Client: Which surface of the target does the binder cover?

Consultant: A helix and a neighboring beta strand of the bacterial hydrogenase maturation factor HypA. All structures and binding outcomes here are computed, not measured.

Client: The target sequence is: MHEQSIASAIIRTVLSFAASNSITEVTEVRVKIGVLKAVLPDLLVFAFDAMKKSHKVLRNATLVIDEVPLTIKCNDCGAESSVERAQAVCPVCGSANVNLVGGNEFFVEELKALVNG

The starting binder, 92 residues long, is: NKKLKELSPPGIFAIIMIKAGEEVQKALIEIAKEVLDEAGLEYSVNPAGNAIIIEKYDEEIVREKVYKEVRKKILKVDPDALVVLILAEKKN

Predicted complex (target, then binder):
Amino acid sequence: MHEQSIASAIIRTVLSFAASNSITEVTEVRVKIGVLKAVLPDLLVFAFDAMKKSHKVLRNATLVIDEVPLTIKCNDCGAESSVERAQAVCPVCGSANVNLVGGNEFFVEELKALVNG
Amino acid sequence: NKKLKELSPPGIFAIIMIKAGEEVQKALIEIAKEVLDEAGLEYSVNPAGNAIIIEKYDEEIVREKVYKEVRKKILKVDPDALVVLILAEKKN
């Protein structure tokens, strides 16, 4: 269910861009998915592979998943830091004034495509 | 001694595609153009005004610096905008 909804959103996005650009075939779809989305990569790939078959432009496309780690931004020093767990402090300056700014993403980042007649 | 500058093979180009609401679309394209100008890249904008086309590029610079900065700045203005990098090849 969760991975199926994510795969559907990926395909809709890719089809929208392919339709706008004389693209005849998409060969790779690269997505950024934050670790907080709790996506099982094998299930997402399985759902994408099943759903892509009804779209000629995507029939040979490979889904590539880049997981994005937890990232905080310090409001005092401006540093962005990758962290292994939720932290209350900036590892650069020690400030407790931090916000989580990475790890909850979901977006299509890059396509590789063929354009021709 | 002539040095050949090889950024990308002929027939391979990069597209930064931006989809947003009609009211902000033109402004978002201008943000993207400013980033490319700062990076010293030559580019064109498609007639529809929703894609920036780069024919001579260093793939790492476009992917790791230009695209990321464009996306970051655009999402500050319109968090719902779609910003996608397309690495396109013309098939002969």
């Amino acid at each position: 269910m969760h991975e199926q909804s994510i795969a559907s959103a990926i395909i809709r996005t890719v089809l929208s861009f392919a339709a706008s650009n004389s693209i005849t075939e998409v060969t790779e779809v690269r997505v950024k998915i934050g670790v907080l989305k709790a996506v099982l990569p094998d299930l997402l790939v399985f759902a994408f592979d099943a759903m892509k078959k009804s779209h000629k432009v995507l029939r040979n496309a490979t889904l590539v998943i880049d997981e994005v780690p937890l990232t905080i931004k310090c409001n005092d020093c401006g540093a962005e830091s990758s962290v292994e767990r939720a932290q209350a402090v900036c590892p650069v300056c020690g400030s407790a004034n931090v916000n989580l700014v990475g790890g909850n993403e979901f977006f299509v980042e890059e396509l590789k495509a063929l354009v021709n007649g | 001694n002539k040095k050949l500058k090889e950024l990308s093979p002929p027939g391979i180009f990069a597209i930064i595609m931006i989809k947003a609401g009609e009211e902000v679309q033109k402004a978002l394209i201008e943000i993207a153009k400013e980033v490319l100008d700062e990076a010293g890249l030559e580019y064109s904008v498609n007639p529809a005004g929703n894609a920036i086309i780069i024919e001579k590029y260093d793939e790492e610079i476009v992917r790791e610096k230009v695209y990321k900065e464009v996306r970051k700045k655009i999402l500050k203005v319109d968090p719902d905008a779609l910003v996608v990098l397309i690495l396109a090849e013309k098939k002969n």

What happens with serine in place of the binder's Arg71 and glutamine in place of its Lys91?

Consultant: This trial is predicted to destabilize the complex. Arg71, on the binder's second helix, rests against HypA Phe107, and the shorter serine loses that contact. Gln91 adds a hydrogen bond to HypA Thr24, apparently too little to compensate. The starting design remains the parent sequence.

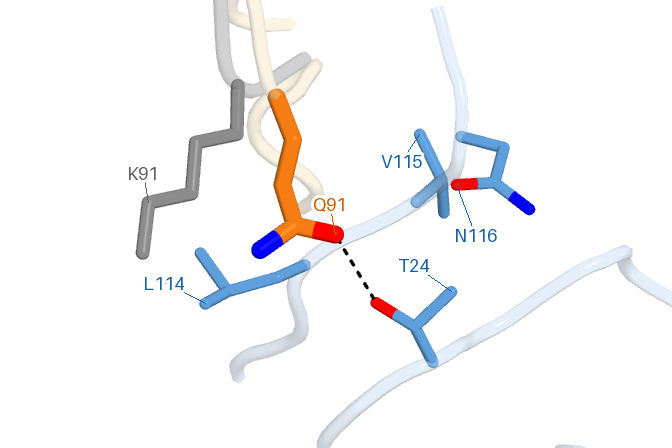
Glutamine in place of Lys91 near HypA Thr24, Leu114 and Val115, with old side chains gray, new ones orange and target residues blue. These views use one predicted model apiece and draw its polar contacts as dashes; the description keeps to bonds found in a majority of the models.

Client: And glutamine in place of both Leu82 and Lys91?

Consultant: That design is more likely to bind, by the model. Both sit on the binder's third strand. Gln82 keeps leucine's contact with HypA Phe17 and adds a hydrogen bond to HypA Thr13, while Gln91 extends the backbone pairing to HypA Gly117. Either could contribute, and both enter the parent sequence.

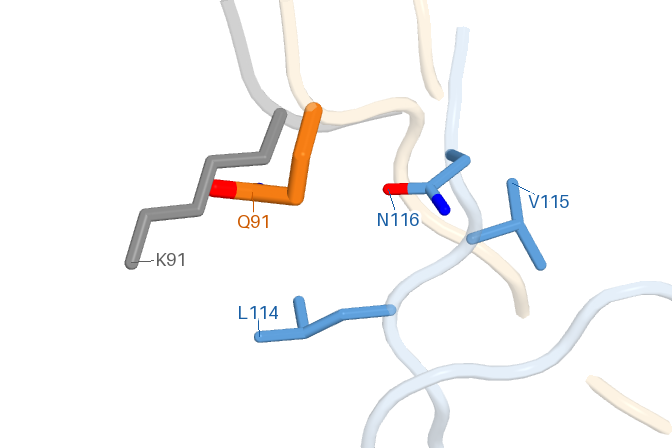
Glutamine in place of Lys91, with HypA Leu114, Val115 and Asn116.

Client: Serine in place of Glu89 and glutamate in place of Lys90?

Consultant: Predicted stability is essentially unchanged, so the parent sequence stays. Ser89 loses contact with HypA Leu114 but keeps the backbone hydrogen bonds, which may matter more here. Glu90 lies against HypA Val115 and Gly117, as lysine does.

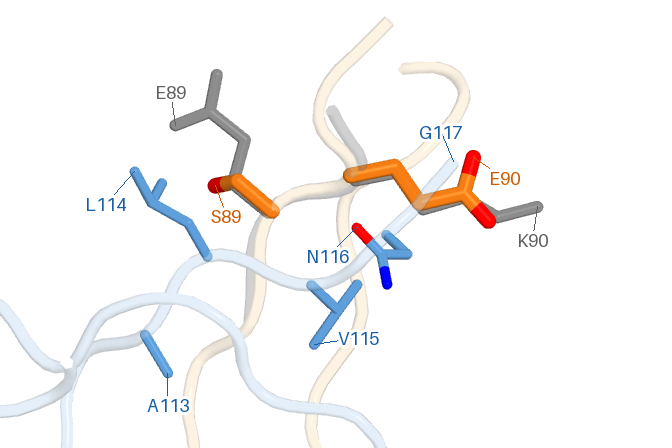
Serine in place of Glu89 and glutamate in place of Lys90, along HypA Ala113 to Gly117.

Client: What about aspartate in place of Met17 and histidine in place of Val84?

Consultant: The pair is predicted to destabilize the complex greatly. Val84, on the third strand, nestles among HypA Phe17, Val108 and Leu111, and histidine loses the leucine contact. Asp17, on the first strand, hydrogen-bonds to HypA Asn21 but puts a charge beside the target's Phe17. Polar groups probably suit this greasy patch poorly.

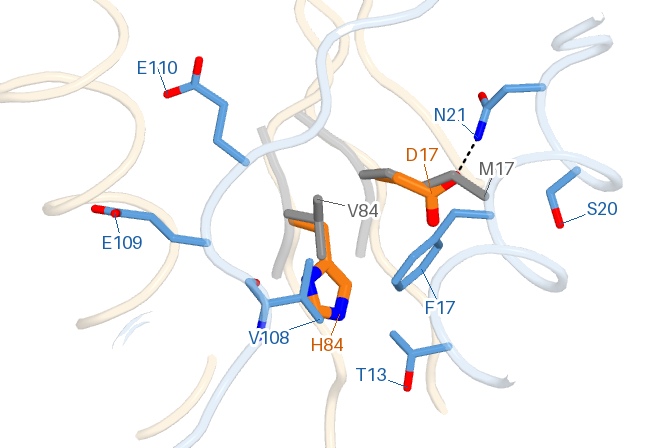
Histidine in place of Val84 and aspartate in place of Met17, near HypA Phe17, Asn21 and Val108.

Client: Asparagine in place of Leu85 and serine in place of Ala88?

Consultant: By the model, binding becomes much less likely. Asn85 keeps leucine's backbone pairing and adds a hydrogen bond to HypA Glu110, while position 88 only grazes the target either way. These contacts don't explain the drop, though polar residues might unsettle the binder's third strand.

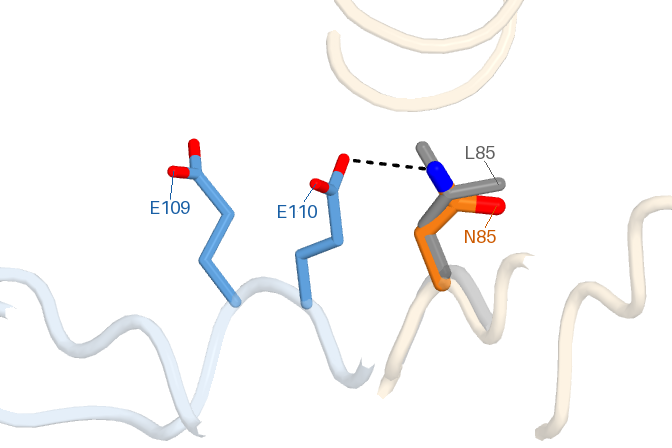
Asparagine in place of Leu85, with HypA Glu109 and Glu110.

Client: Tyrosine in place of Met17 and arginine in place of Ala51?

Consultant: The design is about as likely to bind as the parent sequence, by the model. Tyr17 keeps methionine's contact with HypA Phe17, and both new side chains hydrogen-bond to HypA Ser20. Losses elsewhere, including the bond from the binder's Gln82 to HypA Thr13, may offset this.

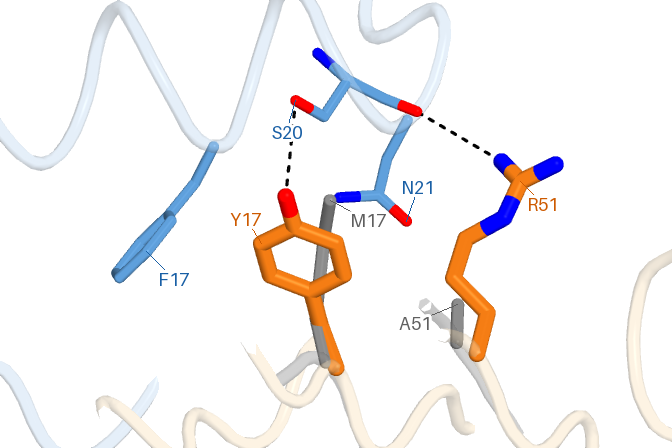
Tyrosine in place of Met17 and arginine in place of Ala51, with HypA Phe17, Ser20 and Asn21.

Client: Isoleucine in place of Phe13 and methionine in place of Lys19?

Consultant: Little change in stability is predicted. On the first strand, Ile13 loses phenylalanine's contact with HypA Val115. Met19 gives up lysine's hydrogen bonds to HypA Ser16 and Ser20 but still lies against HypA Phe17, so those bonds look dispensable.

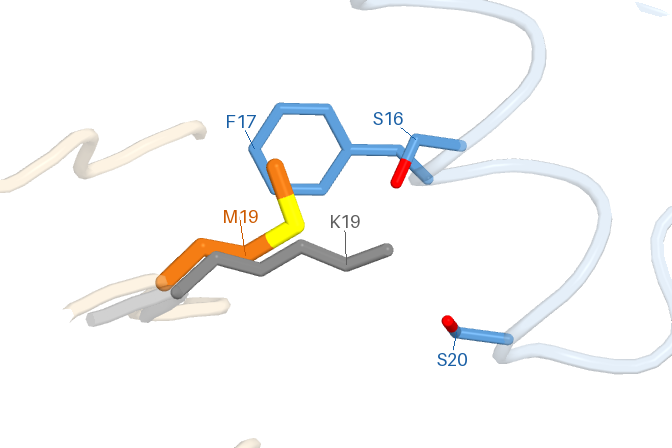
Methionine in place of Lys19, with HypA Ser16, Phe17 and Ser20.

Client: How about tyrosine in place of Asn46 and isoleucine in place of Val84?

Consultant: This trial leaves predicted stability about level. Loop position 46 has no lasting target contact before or after. Isoleucine, nonpolar and beta-branched like valine, meets the same HypA Phe17, Val108 and Leu111.

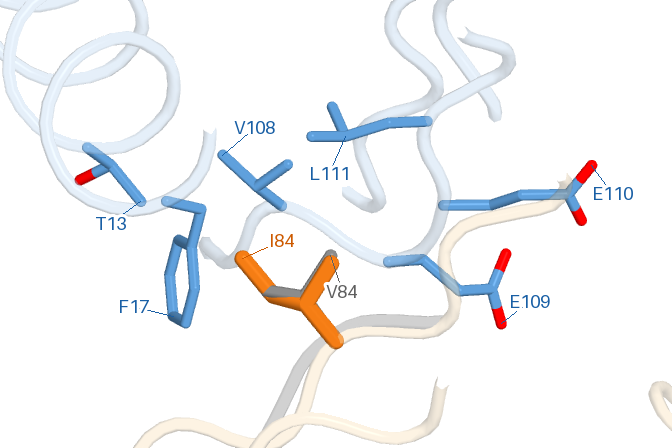
Isoleucine in place of Val84, near HypA Phe17, Val108 and Leu111.

Client: Isoleucine in place of Lys19 and glycine in place of Ala88?

Consultant: Marked destabilization of the complex is predicted. Ile19 keeps only the contact with HypA Phe17, but losing lysine's hydrogen bonds is tolerated with methionine. Gly88 hardly reaches the target, yet its flexibility may loosen the third strand, where neighboring residues lose contact with HypA Lys112 and Leu114.

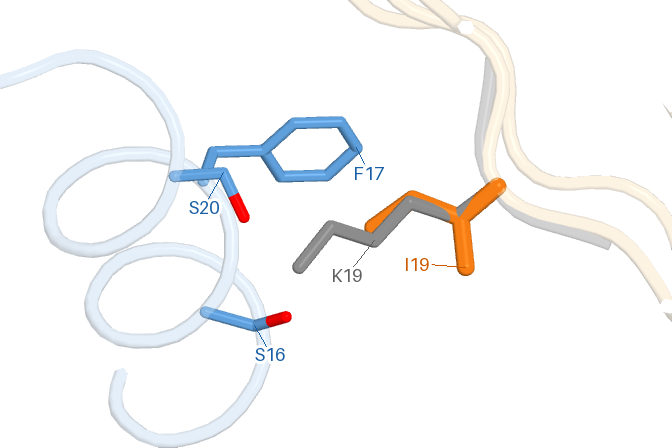
Isoleucine in place of Lys19, with HypA Ser16, Phe17 and Ser20.

Client: Isoleucine in place of Met17 and tyrosine in place of Arg71?

Consultant: The model makes this design less likely to bind. Ile17 touches HypA Phe17 but loses methionine's reach to HypA Ser20 and Asn21, and the binder's Gln82 slips off the target helix. Tyr71 still meets HypA Phe107, so that contact alone is evidently not enough.

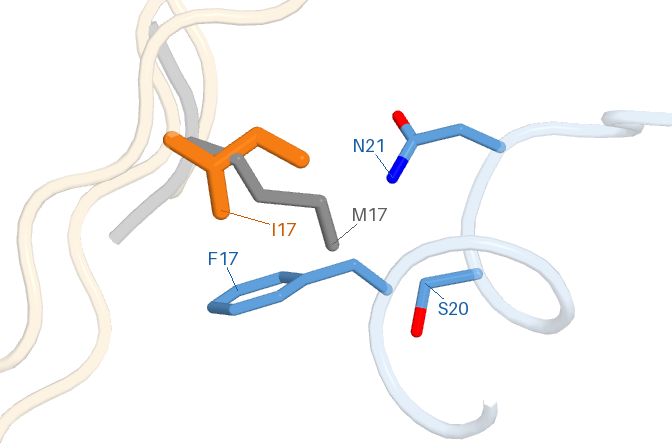
Isoleucine in place of Met17, with HypA Phe17, Ser20 and Asn21.

Client: Asparagine in place of Arg63 and methionine in place of Ile86?

Consultant: Together they are predicted to destabilize the complex. Arg63, on the second helix, forms a salt bridge with HypA Glu110 that the short, neutral asparagine cannot. Met86 keeps isoleucine's contacts with HypA Ile23 and Leu111 and adds HypA Ala113. The lost bridge is a plausible cause, though methionine also favors strands less.

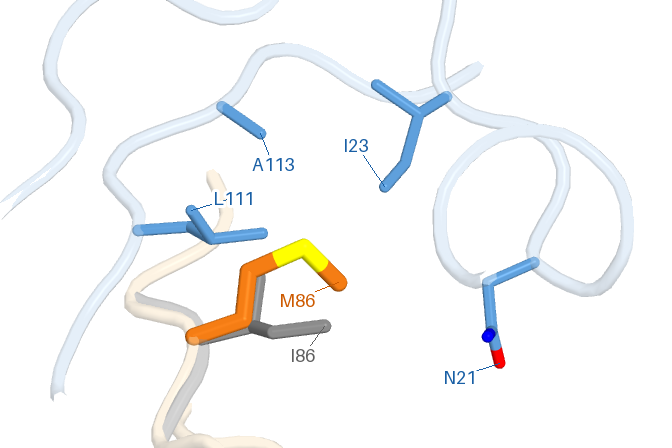
Methionine in place of Ile86, near HypA Ile23, Leu111 and Ala113.

Client: Leucine in place of Phe13 and tryptophan in place of Val84?

Consultant: Binding is far less likely, by the model. No reliable bound arrangement emerges, so the new contacts are unknown. Since an earlier replacement of Phe13 is tolerated, I suspect tryptophan is too large for valine's niche between the target's helix and strand.

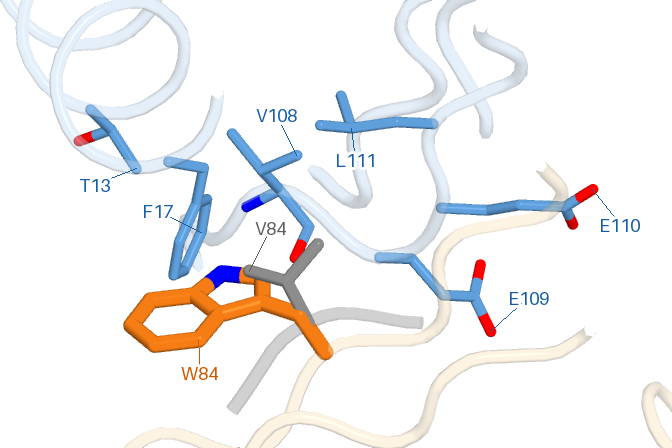
Tryptophan in place of Val84, near HypA Phe17, Val108 and Leu111.

Client: Tyrosine in place of Met17 and tryptophan in place of Gln82?

Consultant: These are predicted to destabilize the complex severely. Trp82 touches HypA Thr13 but loses glutamine's hydrogen bond and its contact with HypA Phe17, the only residue Tyr17 still meets. Tyr17 is tolerated alongside Arg51, so the tryptophan, or two bulky rings together, may be responsible.

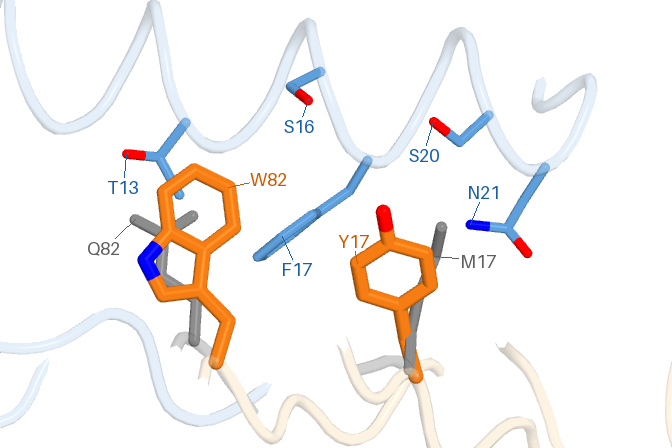
Tryptophan in place of Gln82 and tyrosine in place of Met17, near HypA Thr13, Phe17 and Ser20.

Client: Aspartate in place of Ala48 and glycine in place of Ala51?

Consultant: This pair is predicted to stabilize the complex. Ala48, in a loop, makes no lasting contact, whereas aspartate hydrogen-bonds to HypA Ser20. Gly51, on the second strand, gives up a faint touch on HypA Asn21, perhaps letting the loop settle closer: the binder's Asn46 and Asn50 now bond to HypA Asn21 and Ser20, respectively. Both mutations join the parent sequence.

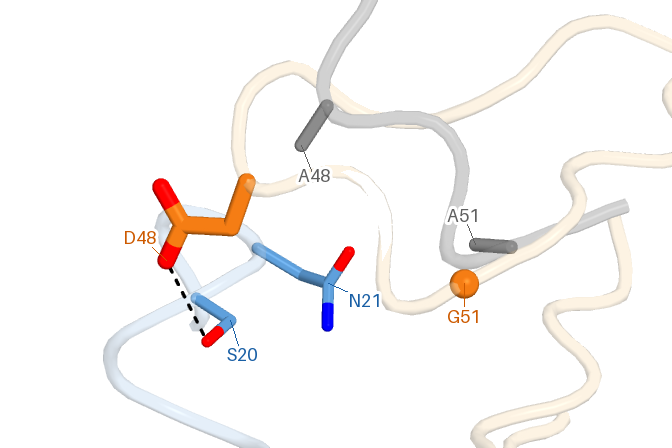
Aspartate in place of Ala48 and glycine in place of Ala51, with HypA Ser20 and Asn21.

Client: Phenylalanine in place of Val83 and leucine in place of Val84?

Consultant: By the model, that design is much less likely to bind. Phe83, like valine, only skims the target. Leu84 keeps valine's partners and adds HypA Glu110, but the binder's Asn50 and Gln82 lose their hydrogen bonds. Removing adjacent beta-branched residues may distort the strand.

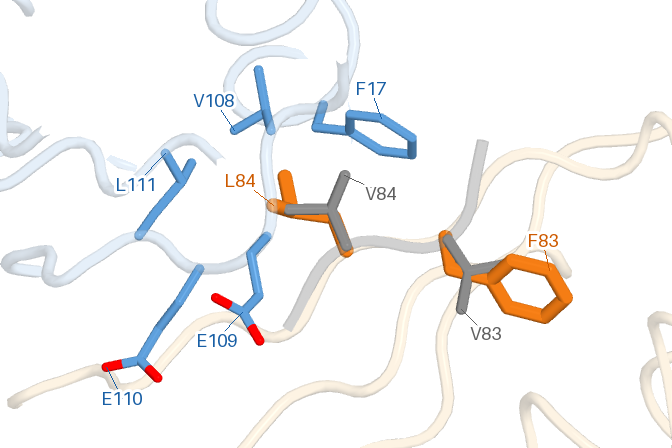
Leucine in place of Val84 and phenylalanine in place of Val83, near HypA Phe17, Val108 and Leu111.

Client: Glutamate in place of Gln82 and phenylalanine in place of Gln91?

Consultant: Predicted stability barely moves. Glu82 preserves the hydrogen bond to HypA Thr13. Phe91 loses the one to HypA Thr24 but keeps the backbone pairing and the contact with HypA Leu114, suggesting a permissive position.

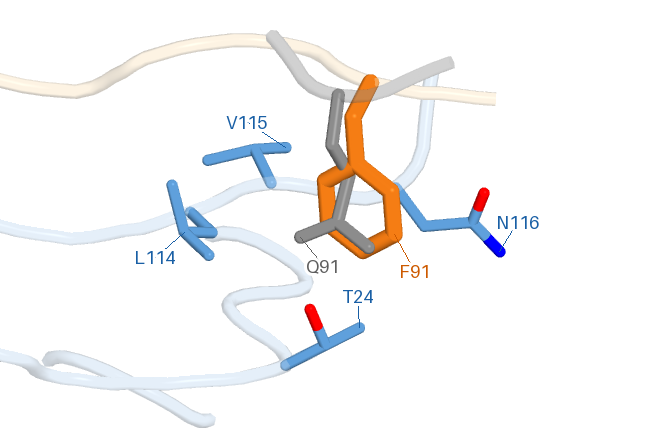
Phenylalanine in place of Gln91, near HypA Thr24, Leu114 and Val115.

Client: Alanine in place of Met17 and threonine in place of Val83?

Consultant: The model finds binding about equally likely. Ala17 loses HypA Asn21 but still touches HypA Phe17, and Thr83 stays peripheral and beta-branched. The binder's Asp48 and Asn50 release HypA Ser20 while its Lys19 bonds there, possibly an even exchange.

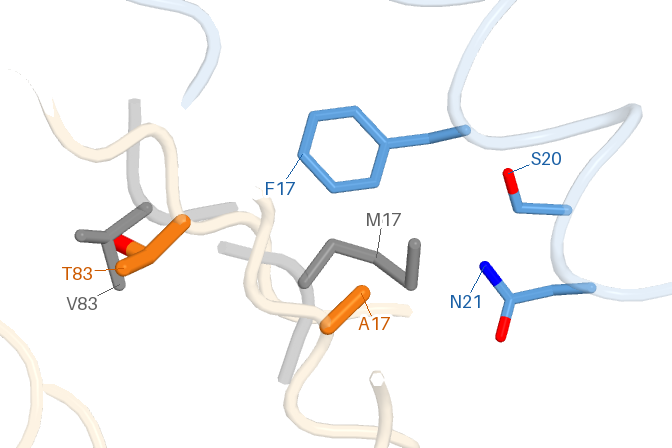
Alanine in place of Met17 and threonine in place of Val83, with HypA Phe17, Ser20 and Asn21.

Client: Glycine in place of Asn50 and tryptophan in place of Ile86?

Consultant: A large destabilization of the complex is predicted. Gly50 loses the hydrogen bond to HypA Ser20, as does the binder's Asp48. Trp86 gains HypA Asn21 and Ala113 but abandons HypA Leu111. The preceding trial tolerates losing those loop bonds, so the ring's bulk is the likelier cause.

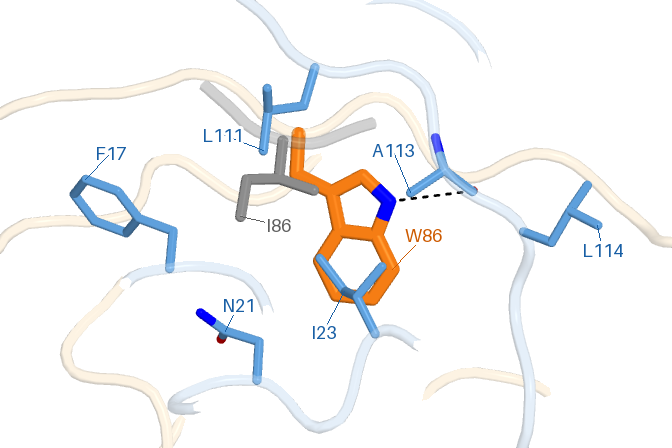
Tryptophan in place of Ile86, near HypA Asn21, Ile23, Leu111 and Ala113.

Client: Which design is best overall?

Consultant: The parent sequence carrying Asp48, Gly51, Gln82 and Gln91, which is far more likely to bind than the starting design, by the model: NKKLKELSPPGIFAIIMIKAGEEVQKALIEIAKEVLDEAGLEYSVNPDGNGIIIEKYDEEIVREKVYKEVRKKILKVDPDAQVVLILAEKQN

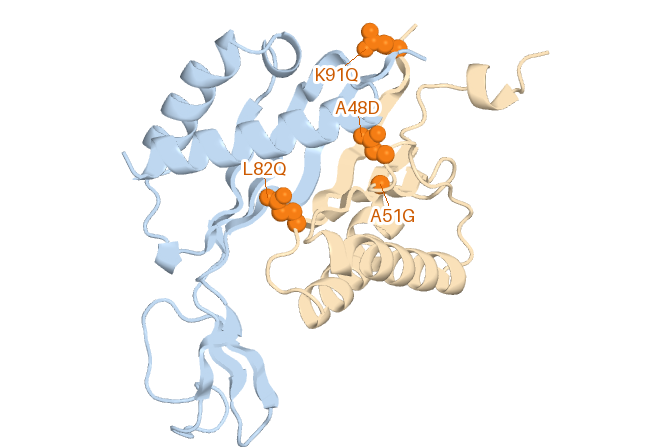
The final complex, with HypA pale blue, the binder pale orange and side chains that differ from the start as orange spheres.

Client: What does this target want from a binder?

Consultant: The predictions favor a strand, binder positions 85 to 91, pairing backbone to backbone with HypA Glu109 through Gly117. They favor compact, beta-branched nonpolar side chains against HypA Phe17, Ile23, Val108 and Leu111: valine or isoleucine at binder position 84, and isoleucine at 86.

Around that core, they favor glutamine or glutamate at binder position 82 for HypA Thr13, a polar loop with Asp48 and neighboring Gly51 for HypA Ser20 and Asn21, and arginines at binder positions 63 and 71 for HypA Glu110 and Phe107. Binder positions 89 to 91 appear tolerant.

Because the mutations come in pairs, individual effects are inferred. Still, the predictions argue against large rings at binder positions 82 to 84 and 86, and against replacing its Leu85 or Ala88 with polar or flexible residues, even when a new hydrogen bond appears.